Researcher: How does an antibody grip a surface where arginines sit among acidic and small polar side chains, with little hydrophobic area to bury? The target is an ArsR-family transcriptional regulator from Brevibacterium jeotgali.

Target: MADPTRSRVLLALLARPSYPSQLARDLDLTRPNVSNHLTCLRDCGIVVAQMEGRQTRYEIADPHLTRALNALVEVTLAVDVDAPCIDPGCSVLGCCHTAEGSA

Starting Fv: VH: QVQLVQSGAEVKKPGSSVKVSCKASGYRFSVYFTHWVRQAPGQGLEWIGYIGDGGTNIEYNQNFKDKATITADESTNTAYMELSSLRSEDTAFYFCARFEDDGDYWGQGTTVTVSS VL: DIQLTQSPSSLSASVGDRVTMSCKSSQSLYNSRSGQYLLAWYQQKPGKAPKLLIYWADDLHSGVPSRFSGSGSGTDFTLTISSLQPEDIATYYCHQDVKGFTFGGGTKLEIK

A model of the two together, with the target as the first chain:
Amino acid sequence: MADPTRSRVLLALLARPSYPSQLARDLDLTRPNVSNHLTCLRDCGIVVAQMEGRQTRYEIADPHLTRALNALVEVTLAVDVDAPCIDPGCSVLGCCHTAEGSA
Amino acid sequence: QVQLVQSGAEVKKPGSSVKVSCKASGYRFSVYFTHWVRQAPGQGLEWIGYIGDGGTNIEYNQNFKDKATITADESTNTAYMELSSLRSEDTAFYFCARFEDDGDYWGQGTTVTVSS
Amino acid sequence: DIQLTQSPSSLSASVGDRVTMSCKSSQSLYNSRSGQYLLAWYQQKPGKAPKLLIYWADDLHSGVPSRFSGSGSGTDFTLTISSLQPEDIATYYCHQDVKGFTFGGGTKLEIK
Repeated sequence: MADPTRSRVLLALLARPSYPSQLARDLDLTRPNVSNHLTCLRDCGIVVAQMEGRQTRYEIADPHLTRALNALVEVTLAVDVDAPCIDPGCSVLGCCHTAEGSA
Repeated sequence: QVQLVQSGAEVKKPGSSVKVSCKASGYRFSVYFTHWVRQAPGQGLEWIGYIGDGGTNIEYNQNFKDKATITADESTNTAYMELSSLRSEDTAFYFCARFEDDGDYWGQGTTVTVSS
Repeated sequence: DIQLTQSPSSLSASVGDRVTMSCKSSQSLYNSRSGQYLLAWYQQKPGKAPKLLIYWADDLHSGVPSRFSGSGSGTDFTLTISSLQPEDIATYYCHQDVKGFTFGGGTKLEIK
């Protein structure tokens, strides 16, 4: 996670499944900013989206992934560097490079 | 900017079919769900169905299950809705929309007129 | 299927008036997973697409004037305009997405 804001979104989802408007409110972020980060996390396979009517609920894709990410986050905090994506099919840094523009 | 741009107005005869397009820009179409809603003249709004997850998740209002077919082309960022066996009561303004929990985006609408 | 009944079907009021309109659902719109009532209010002006005003029964959509507010719970919901403005002439629809996607029949608001 090279983006501190994306890390905050991920940490919130590690704690509980959430909706984009709740994340924006809870983290004091704009709705478009939250949506961009959720899209990147979904593209990387870290989170999944489930439609509940017109609402979209996001959660960590797998409980094993939740445990692995929590362990990695604890290591990252101890070392004070951005953690690489632990999903072999995706790099969080690579997935997030296209999100620094607009929207 | 997020935009949904629909194809132009259609005039069709009863028994024929029509295909309306909805081209998305400003976002990756496959990440979101695209809905279709119609509004007959002087009437309220009626949900038809949606397509999402890159085209693999499709749901219809039961009233439109045998009337509408919703598809998507990810390479062109476009959703389609085809109406078959058109009747005069299918005359309506048809919208595509992207709904979010705290917002939505709507196409400009497409008039479909069915007359003999 | 969930039915939404809006009342009144049409309403006439003067600029500056407080306006209320009702939406009643055939069953509860509560979603226990989000802790919210999945009831939205839309404004539609002639020849235009609907515009979201209120989501989750009482949360104001970004950019919507603060004179608009939503309230209610369970099956009974209200949209309020605290001081009617000329640009508020429109038809207002409620919408639920607990089960399927359903719009109410609408309330047409006119200026006297």

Modeller: Charges and hydrogen bonds must repay the cost of shedding water. All structures and outcomes here are computed, with no experiment behind them. Numbering is sequential along each chain; residues marked VH or VL are the binder's, and the rest are the target's.

Researcher: What about glycine in place of VL Ser34, which touches Tyr19, and glutamate in place of VL Asp97, which contacts Gly53 and Arg54?

Modeller: Predicted affinity is essentially unchanged, so the start remains the running best. The glutamate adds a salt bridge to Arg54, but contact with Tyr19 fades and VL Asp59 loses its bridge to Arg25. These effects may cancel.

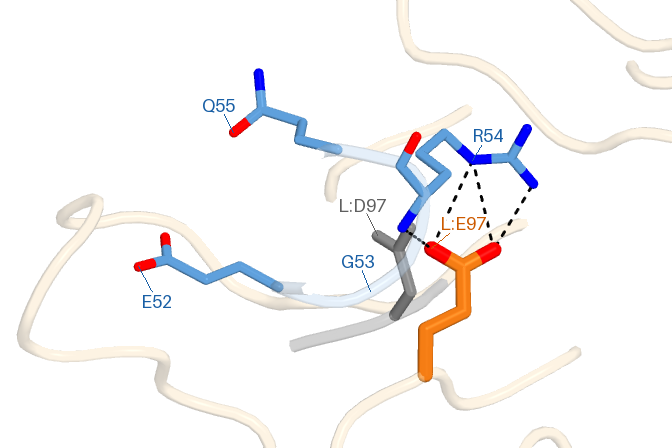
Glutamate in place of VL Asp97 near Gly53 and Arg54, with the old side chain gray, the new orange and target residues blue. Each close-up shows one of several predicted models, with close polar atoms joined by dashes; the text goes by what most predictions agree on, which may be fewer bonds.

Researcher: VH Arg28 pairs with Asp43, and VH Phe99 rests against Arg54. Suppose they become isoleucine and leucine, respectively?

Modeller: Computed binding goes down. The mutant cannot be placed reliably, so contacts offer no explanation, though isoleucine cannot form a salt bridge.

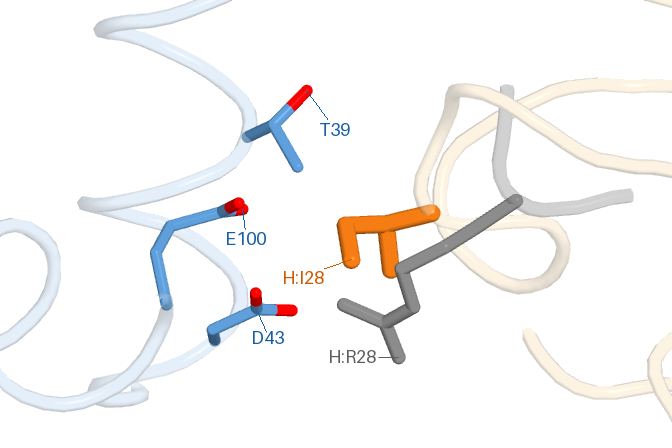
Isoleucine in place of VH Arg28, with the target's Thr39, Asp43 and Glu100.

Researcher: And valine in place of VH Phe99, with serine in place of VH Asp101, which bonds to Ser21 and Arg31?

Modeller: That is a predicted loss, again with an uncertain structure. Removing an acid beside Arg31 could matter, but so could shrinking the ring beside Arg54.

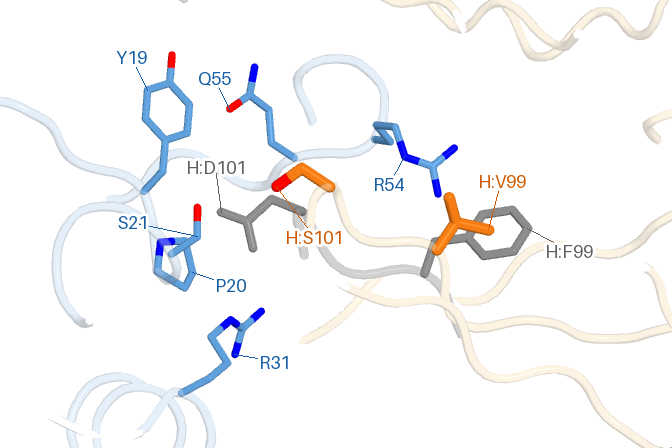
Valine and serine in place of VH Phe99 and VH Asp101, near Ser21, Arg31 and Arg54.

Researcher: Neither VH Ser30 nor VH Gly52 makes steady contact. What do threonine and leucine, respectively, do there?

Modeller: Predicted affinity rises, and this mutant becomes the running best. The binder shifts: the threonine hydrogen-bonds to Arg42, the leucine meets Ala49, and VH Val31 reaches Ser35 and Tyr58. These contacts apparently outweigh lost salt bridges to Asp43 and Arg31, though neither mutation alone can take the credit.

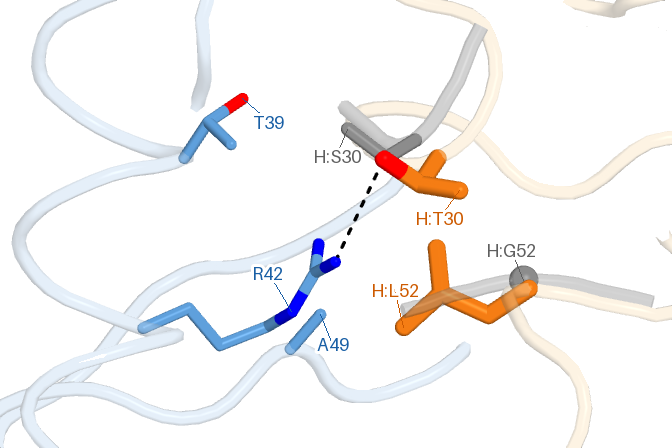
Threonine and leucine in place of VH Ser30 and VH Gly52, near Arg42 and Ala49, with the old binder laid onto the new pose.

Researcher: How about tyrosine in place of both VH Phe99, against Arg54, and VL Phe101, against Met51 and Gly53?

Modeller: The pair is predicted to be harmful. VH Tyr99 keeps its contact, but VL Tyr101 only grazes its partners, and contacts with Arg42 and Tyr58 weaken. A hydroxyl may fit poorly beside Met51.

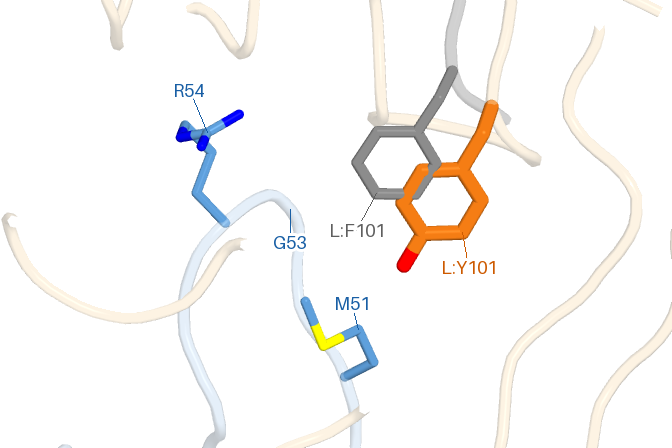
Tyrosine in place of VL Phe101, with Met51, Gly53 and Arg54.

Researcher: VH Phe33 lies across Gln50, Met51 and Thr56, and VH Asp104 pairs with Arg54. What if they become glutamine and lysine, respectively?

Modeller: Computed binding goes down sharply, and no dependable structure emerges. Plausibly the lysine repels Arg54 while the glutamine gives up hydrophobic cover.

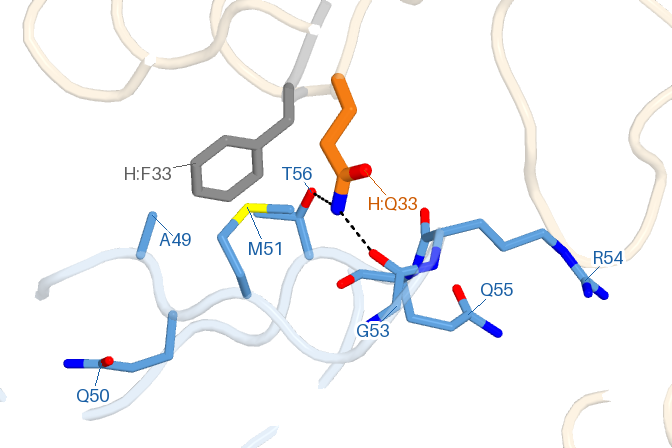
Glutamine in place of VH Phe33, near Gln50, Met51 and Thr56.

Researcher: Take aspartate in place of VL Lys99, which has no stable contact, with tyrosine in place of VL Phe101, beside Met51 and Gly53.

Modeller: The predicted loss is large. With the placement uncertain, the cause is unclear, although both mutants carrying this tyrosine fare worse.

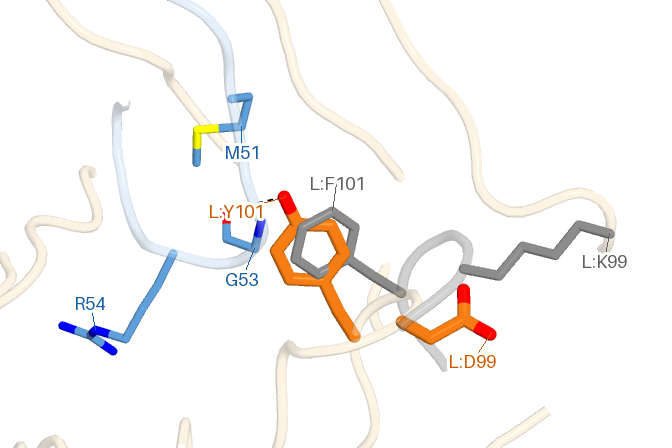
Aspartate and tyrosine in place of VL Lys99 and VL Phe101, with Met51, Gly53 and Arg54.

Researcher: What about aspartate in place of VH Thr30, which bonds to Arg42, and lysine in place of VL Arg33, which pairs with Glu52 near Arg57?

Modeller: They are predicted to destabilize the complex greatly. The aspartate hardly reaches Arg42, and the lysine loses the salt bridge while staying near positive Arg57. Geometry seems to matter as well as charge.

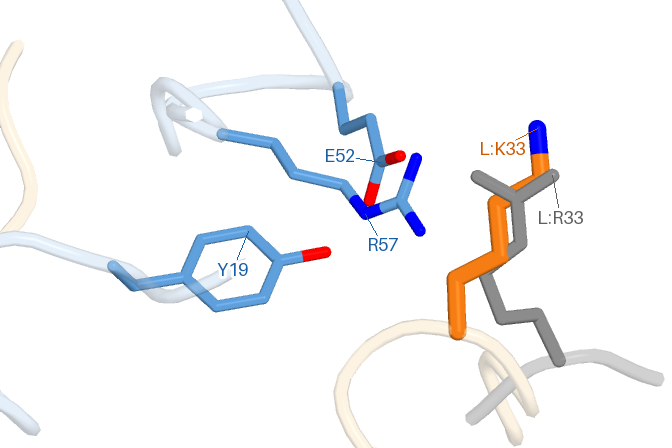
Lysine in place of VL Arg33, with Tyr19, Glu52 and Arg57.

Researcher: VH Phe33 and VH Tyr50 both touch Met51. Suppose they become tryptophan and glutamate, respectively?

Modeller: Predicted affinity falls. Both still reach Met51, and a backbone hydrogen bond to Thr56 appears, but the Gln50 contact and VL Asp97's bridge to Arg54 disappear. A bulkier ring or a charge beside methionine may unsettle the fit.

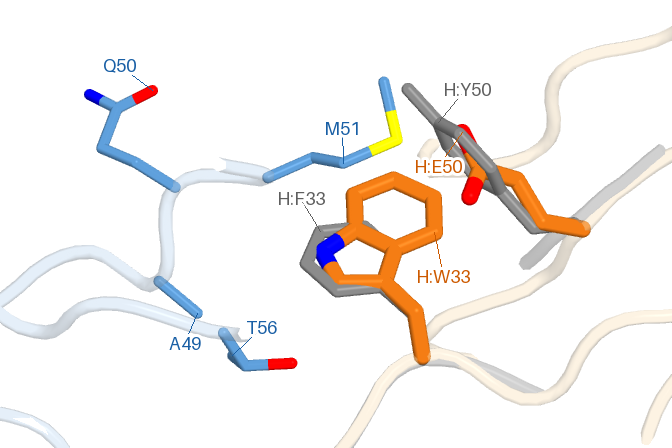
Tryptophan and glutamate in place of VH Phe33 and VH Tyr50, near Gln50, Met51 and Thr56.

Researcher: And methionine in place of VH Phe99, against Arg54, with glycine in place of VH Asp101, now bonded to Ser21 and Gln55?

Modeller: This combination is predicted to be harmful. Both new residues make backbone hydrogen bonds with Arg54, but the binder moves, losing the aspartate's bonds and the Tyr58 contact. The exchange appears unfavorable.

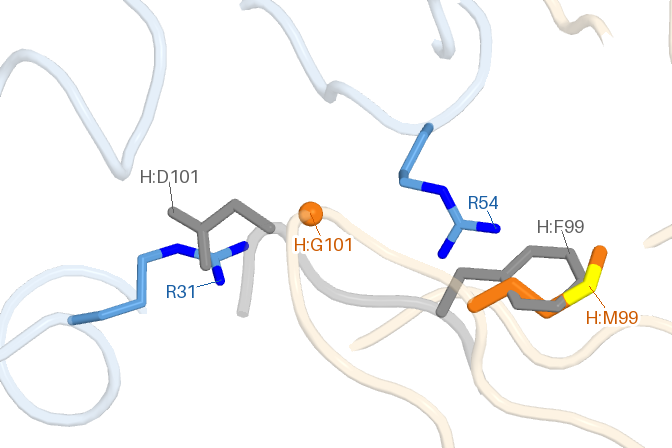
Methionine and glycine in place of VH Phe99 and VH Asp101, near Arg31 and Arg54, with the old binder laid onto the new pose.

Researcher: VL Asp97 now touches Gly53 and pairs with Arg54. What does glutamate in its place do alone?

Modeller: It gives a predicted gain and joins the running best. The salt bridge persists, while VL Leu52 and VL Tyr55 close against Arg54. The longer acid may position that arginine better. Its earlier neutral showing involves a second mutation and a different background.

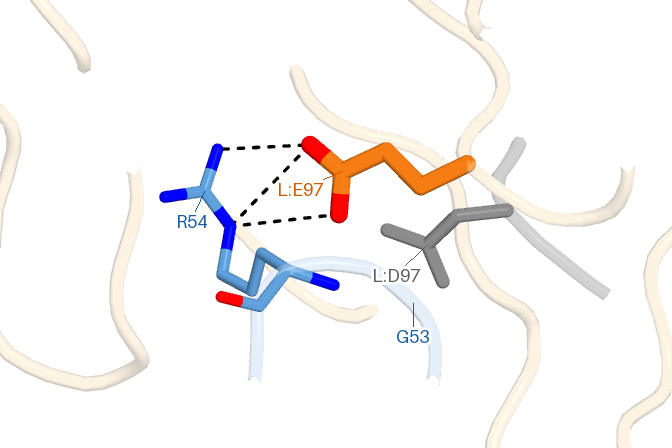
Glutamate in place of VL Asp97, with Gly53 and Arg54.

Researcher: Consider leucine in place of VH Phe33, over Gln50, Met51 and Thr56, and glutamine in place of VH Glu100, which engages Arg31 and Arg54.

Modeller: Predicted affinity falls steeply. The binder shifts, the leucine retains only Met51, and the glutamine scarcely meets either arginine. Reduced cover and lost charge could both contribute.

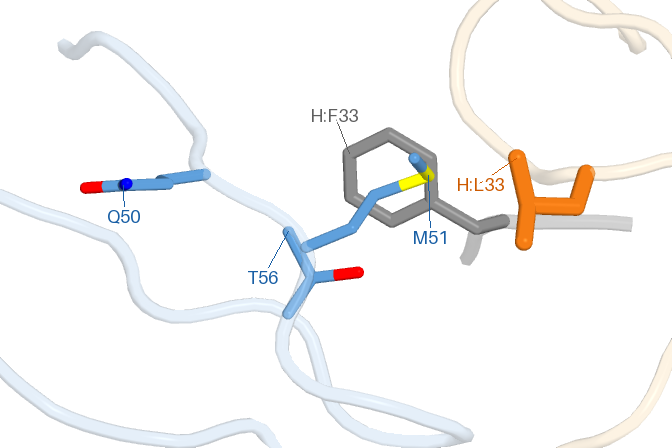
Leucine in place of VH Phe33, with Gln50, Met51 and Thr56.

Researcher: VH Val31 touches Pro20, Ser35, Leu38 and Tyr58, while VH Phe99 still meets Arg54. What if they become asparagine and methionine, respectively?

Modeller: Computed binding goes up, and both enter the running best. The asparagine hydrogen-bonds to Asn36 and Thr39, and VH Arg28 regains Asp43, while the methionine makes little contact. An amide probably suits this polar helix face, but its effect is not isolated.

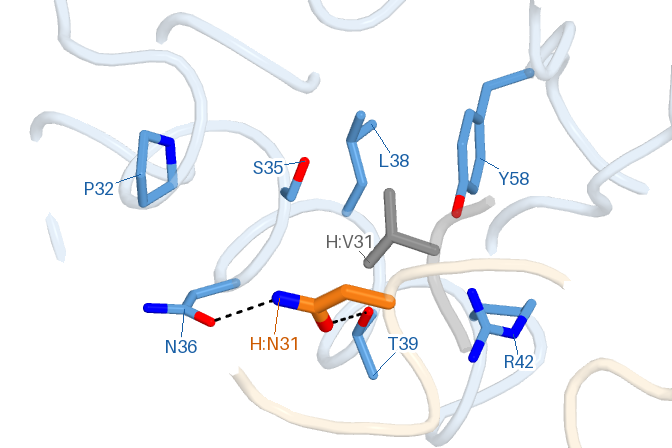
Asparagine in place of VH Val31, near Ser35, Asn36, Thr39 and Tyr58.

Researcher: How about glutamine in place of VH Leu52, now against Arg42, and asparagine in place of VH Asp53, which pairs with Arg42 near Asp43?

Modeller: The result is a predicted loss. The glutamine keeps contact, but the asparagine gives up the salt bridge, and VH Arg28 loses Asp43. Attraction to Arg42 may be worth more than relief from the neighboring acid.

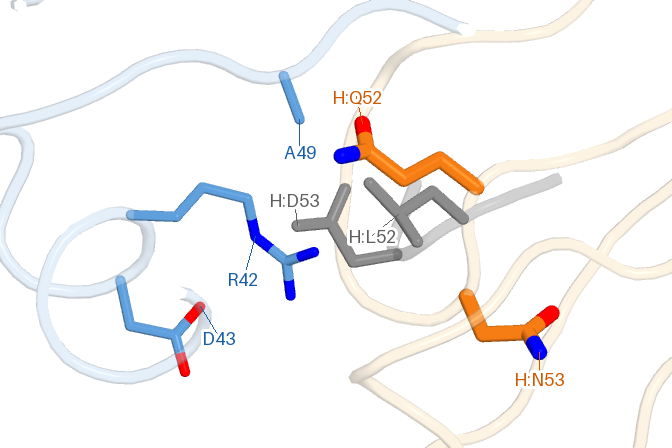
Glutamine and asparagine in place of VH Leu52 and VH Asp53, with Arg42, Asp43 and Ala49.

Researcher: VH Thr30 and VH Leu52 both contact Arg42. Suppose they become glutamate and tryptophan, respectively?

Modeller: That is predicted to destabilize the complex severely. The tryptophan spans Arg42, Ala49 and Thr56, yet the glutamate finds no steady partner, and VH Arg28 lets go of Thr39 and Asp43. The added bulk may displace neighboring contacts.

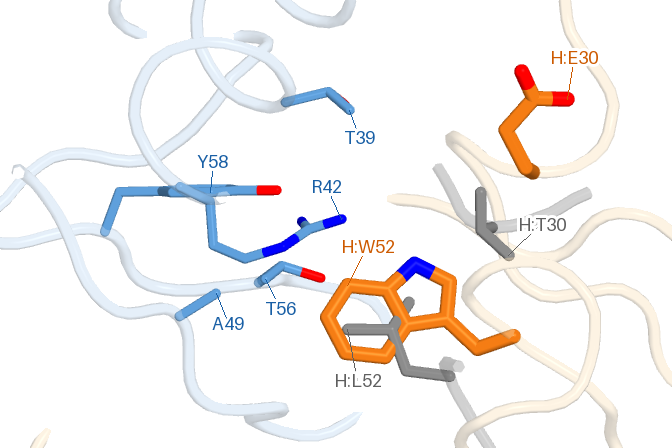
Glutamate and tryptophan in place of VH Thr30 and VH Leu52, near Arg42, Ala49 and Thr56.

Researcher: Which design comes out best overall?

Modeller: The one carrying VH Thr30, VH Asn31, VH Leu52, VH Met99 and VL Glu97. Its predicted affinity is far above the start's, with a confidently modelled interface.

Its sequence: VH: QVQLVQSGAEVKKPGSSVKVSCKASGYRFTNYFTHWVRQAPGQGLEWIGYILDGGTNIEYNQNFKDKATITADESTNTAYMELSSLRSEDTAFYFCARMEDDGDYWGQGTTVTVSS VL: DIQLTQSPSSLSASVGDRVTMSCKSSQSLYNSRSGQYLLAWYQQKPGKAPKLLIYWADDLHSGVPSRFSGSGSGTDFTLTISSLQPEDIATYYCHQEVKGFTFGGGTKLEIK

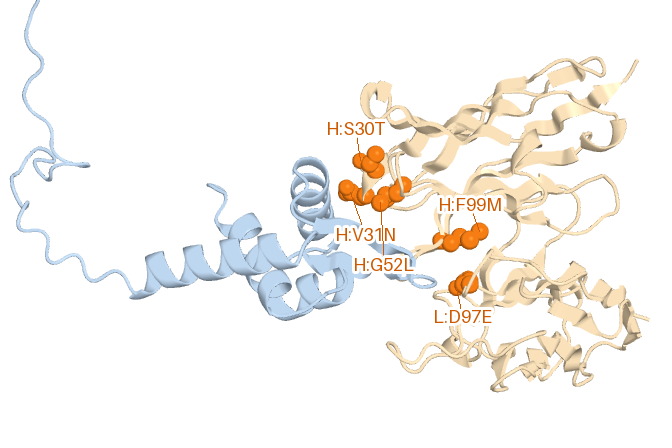
The final complex, target pale blue and binder pale orange, with side chains that differ from the start as orange spheres.

Researcher: So what does this target want?

Modeller: The predictions favor surrounding Arg54 with acids, VL Glu97 and VH Asp104, alongside VL Tyr42, VL Leu52 and VL Tyr55. They favor acids in the VH loop facing Arg31, and VH Phe33, VH Tyr50 and VL Phe101 around Met51. Along the helix, they favor neutral hydrogen bonders at VH 30 and 31, with VH Leu52 and VH Asp53 against Arg42. VH Arg28 and VL Arg33 answer Asp43 and Glu52.

Since most mutations come paired, the cautions are tentative: avoid removing or reversing those charges, swapping the rings around Met51, or putting an acid at VH 30 merely because an arginine is near.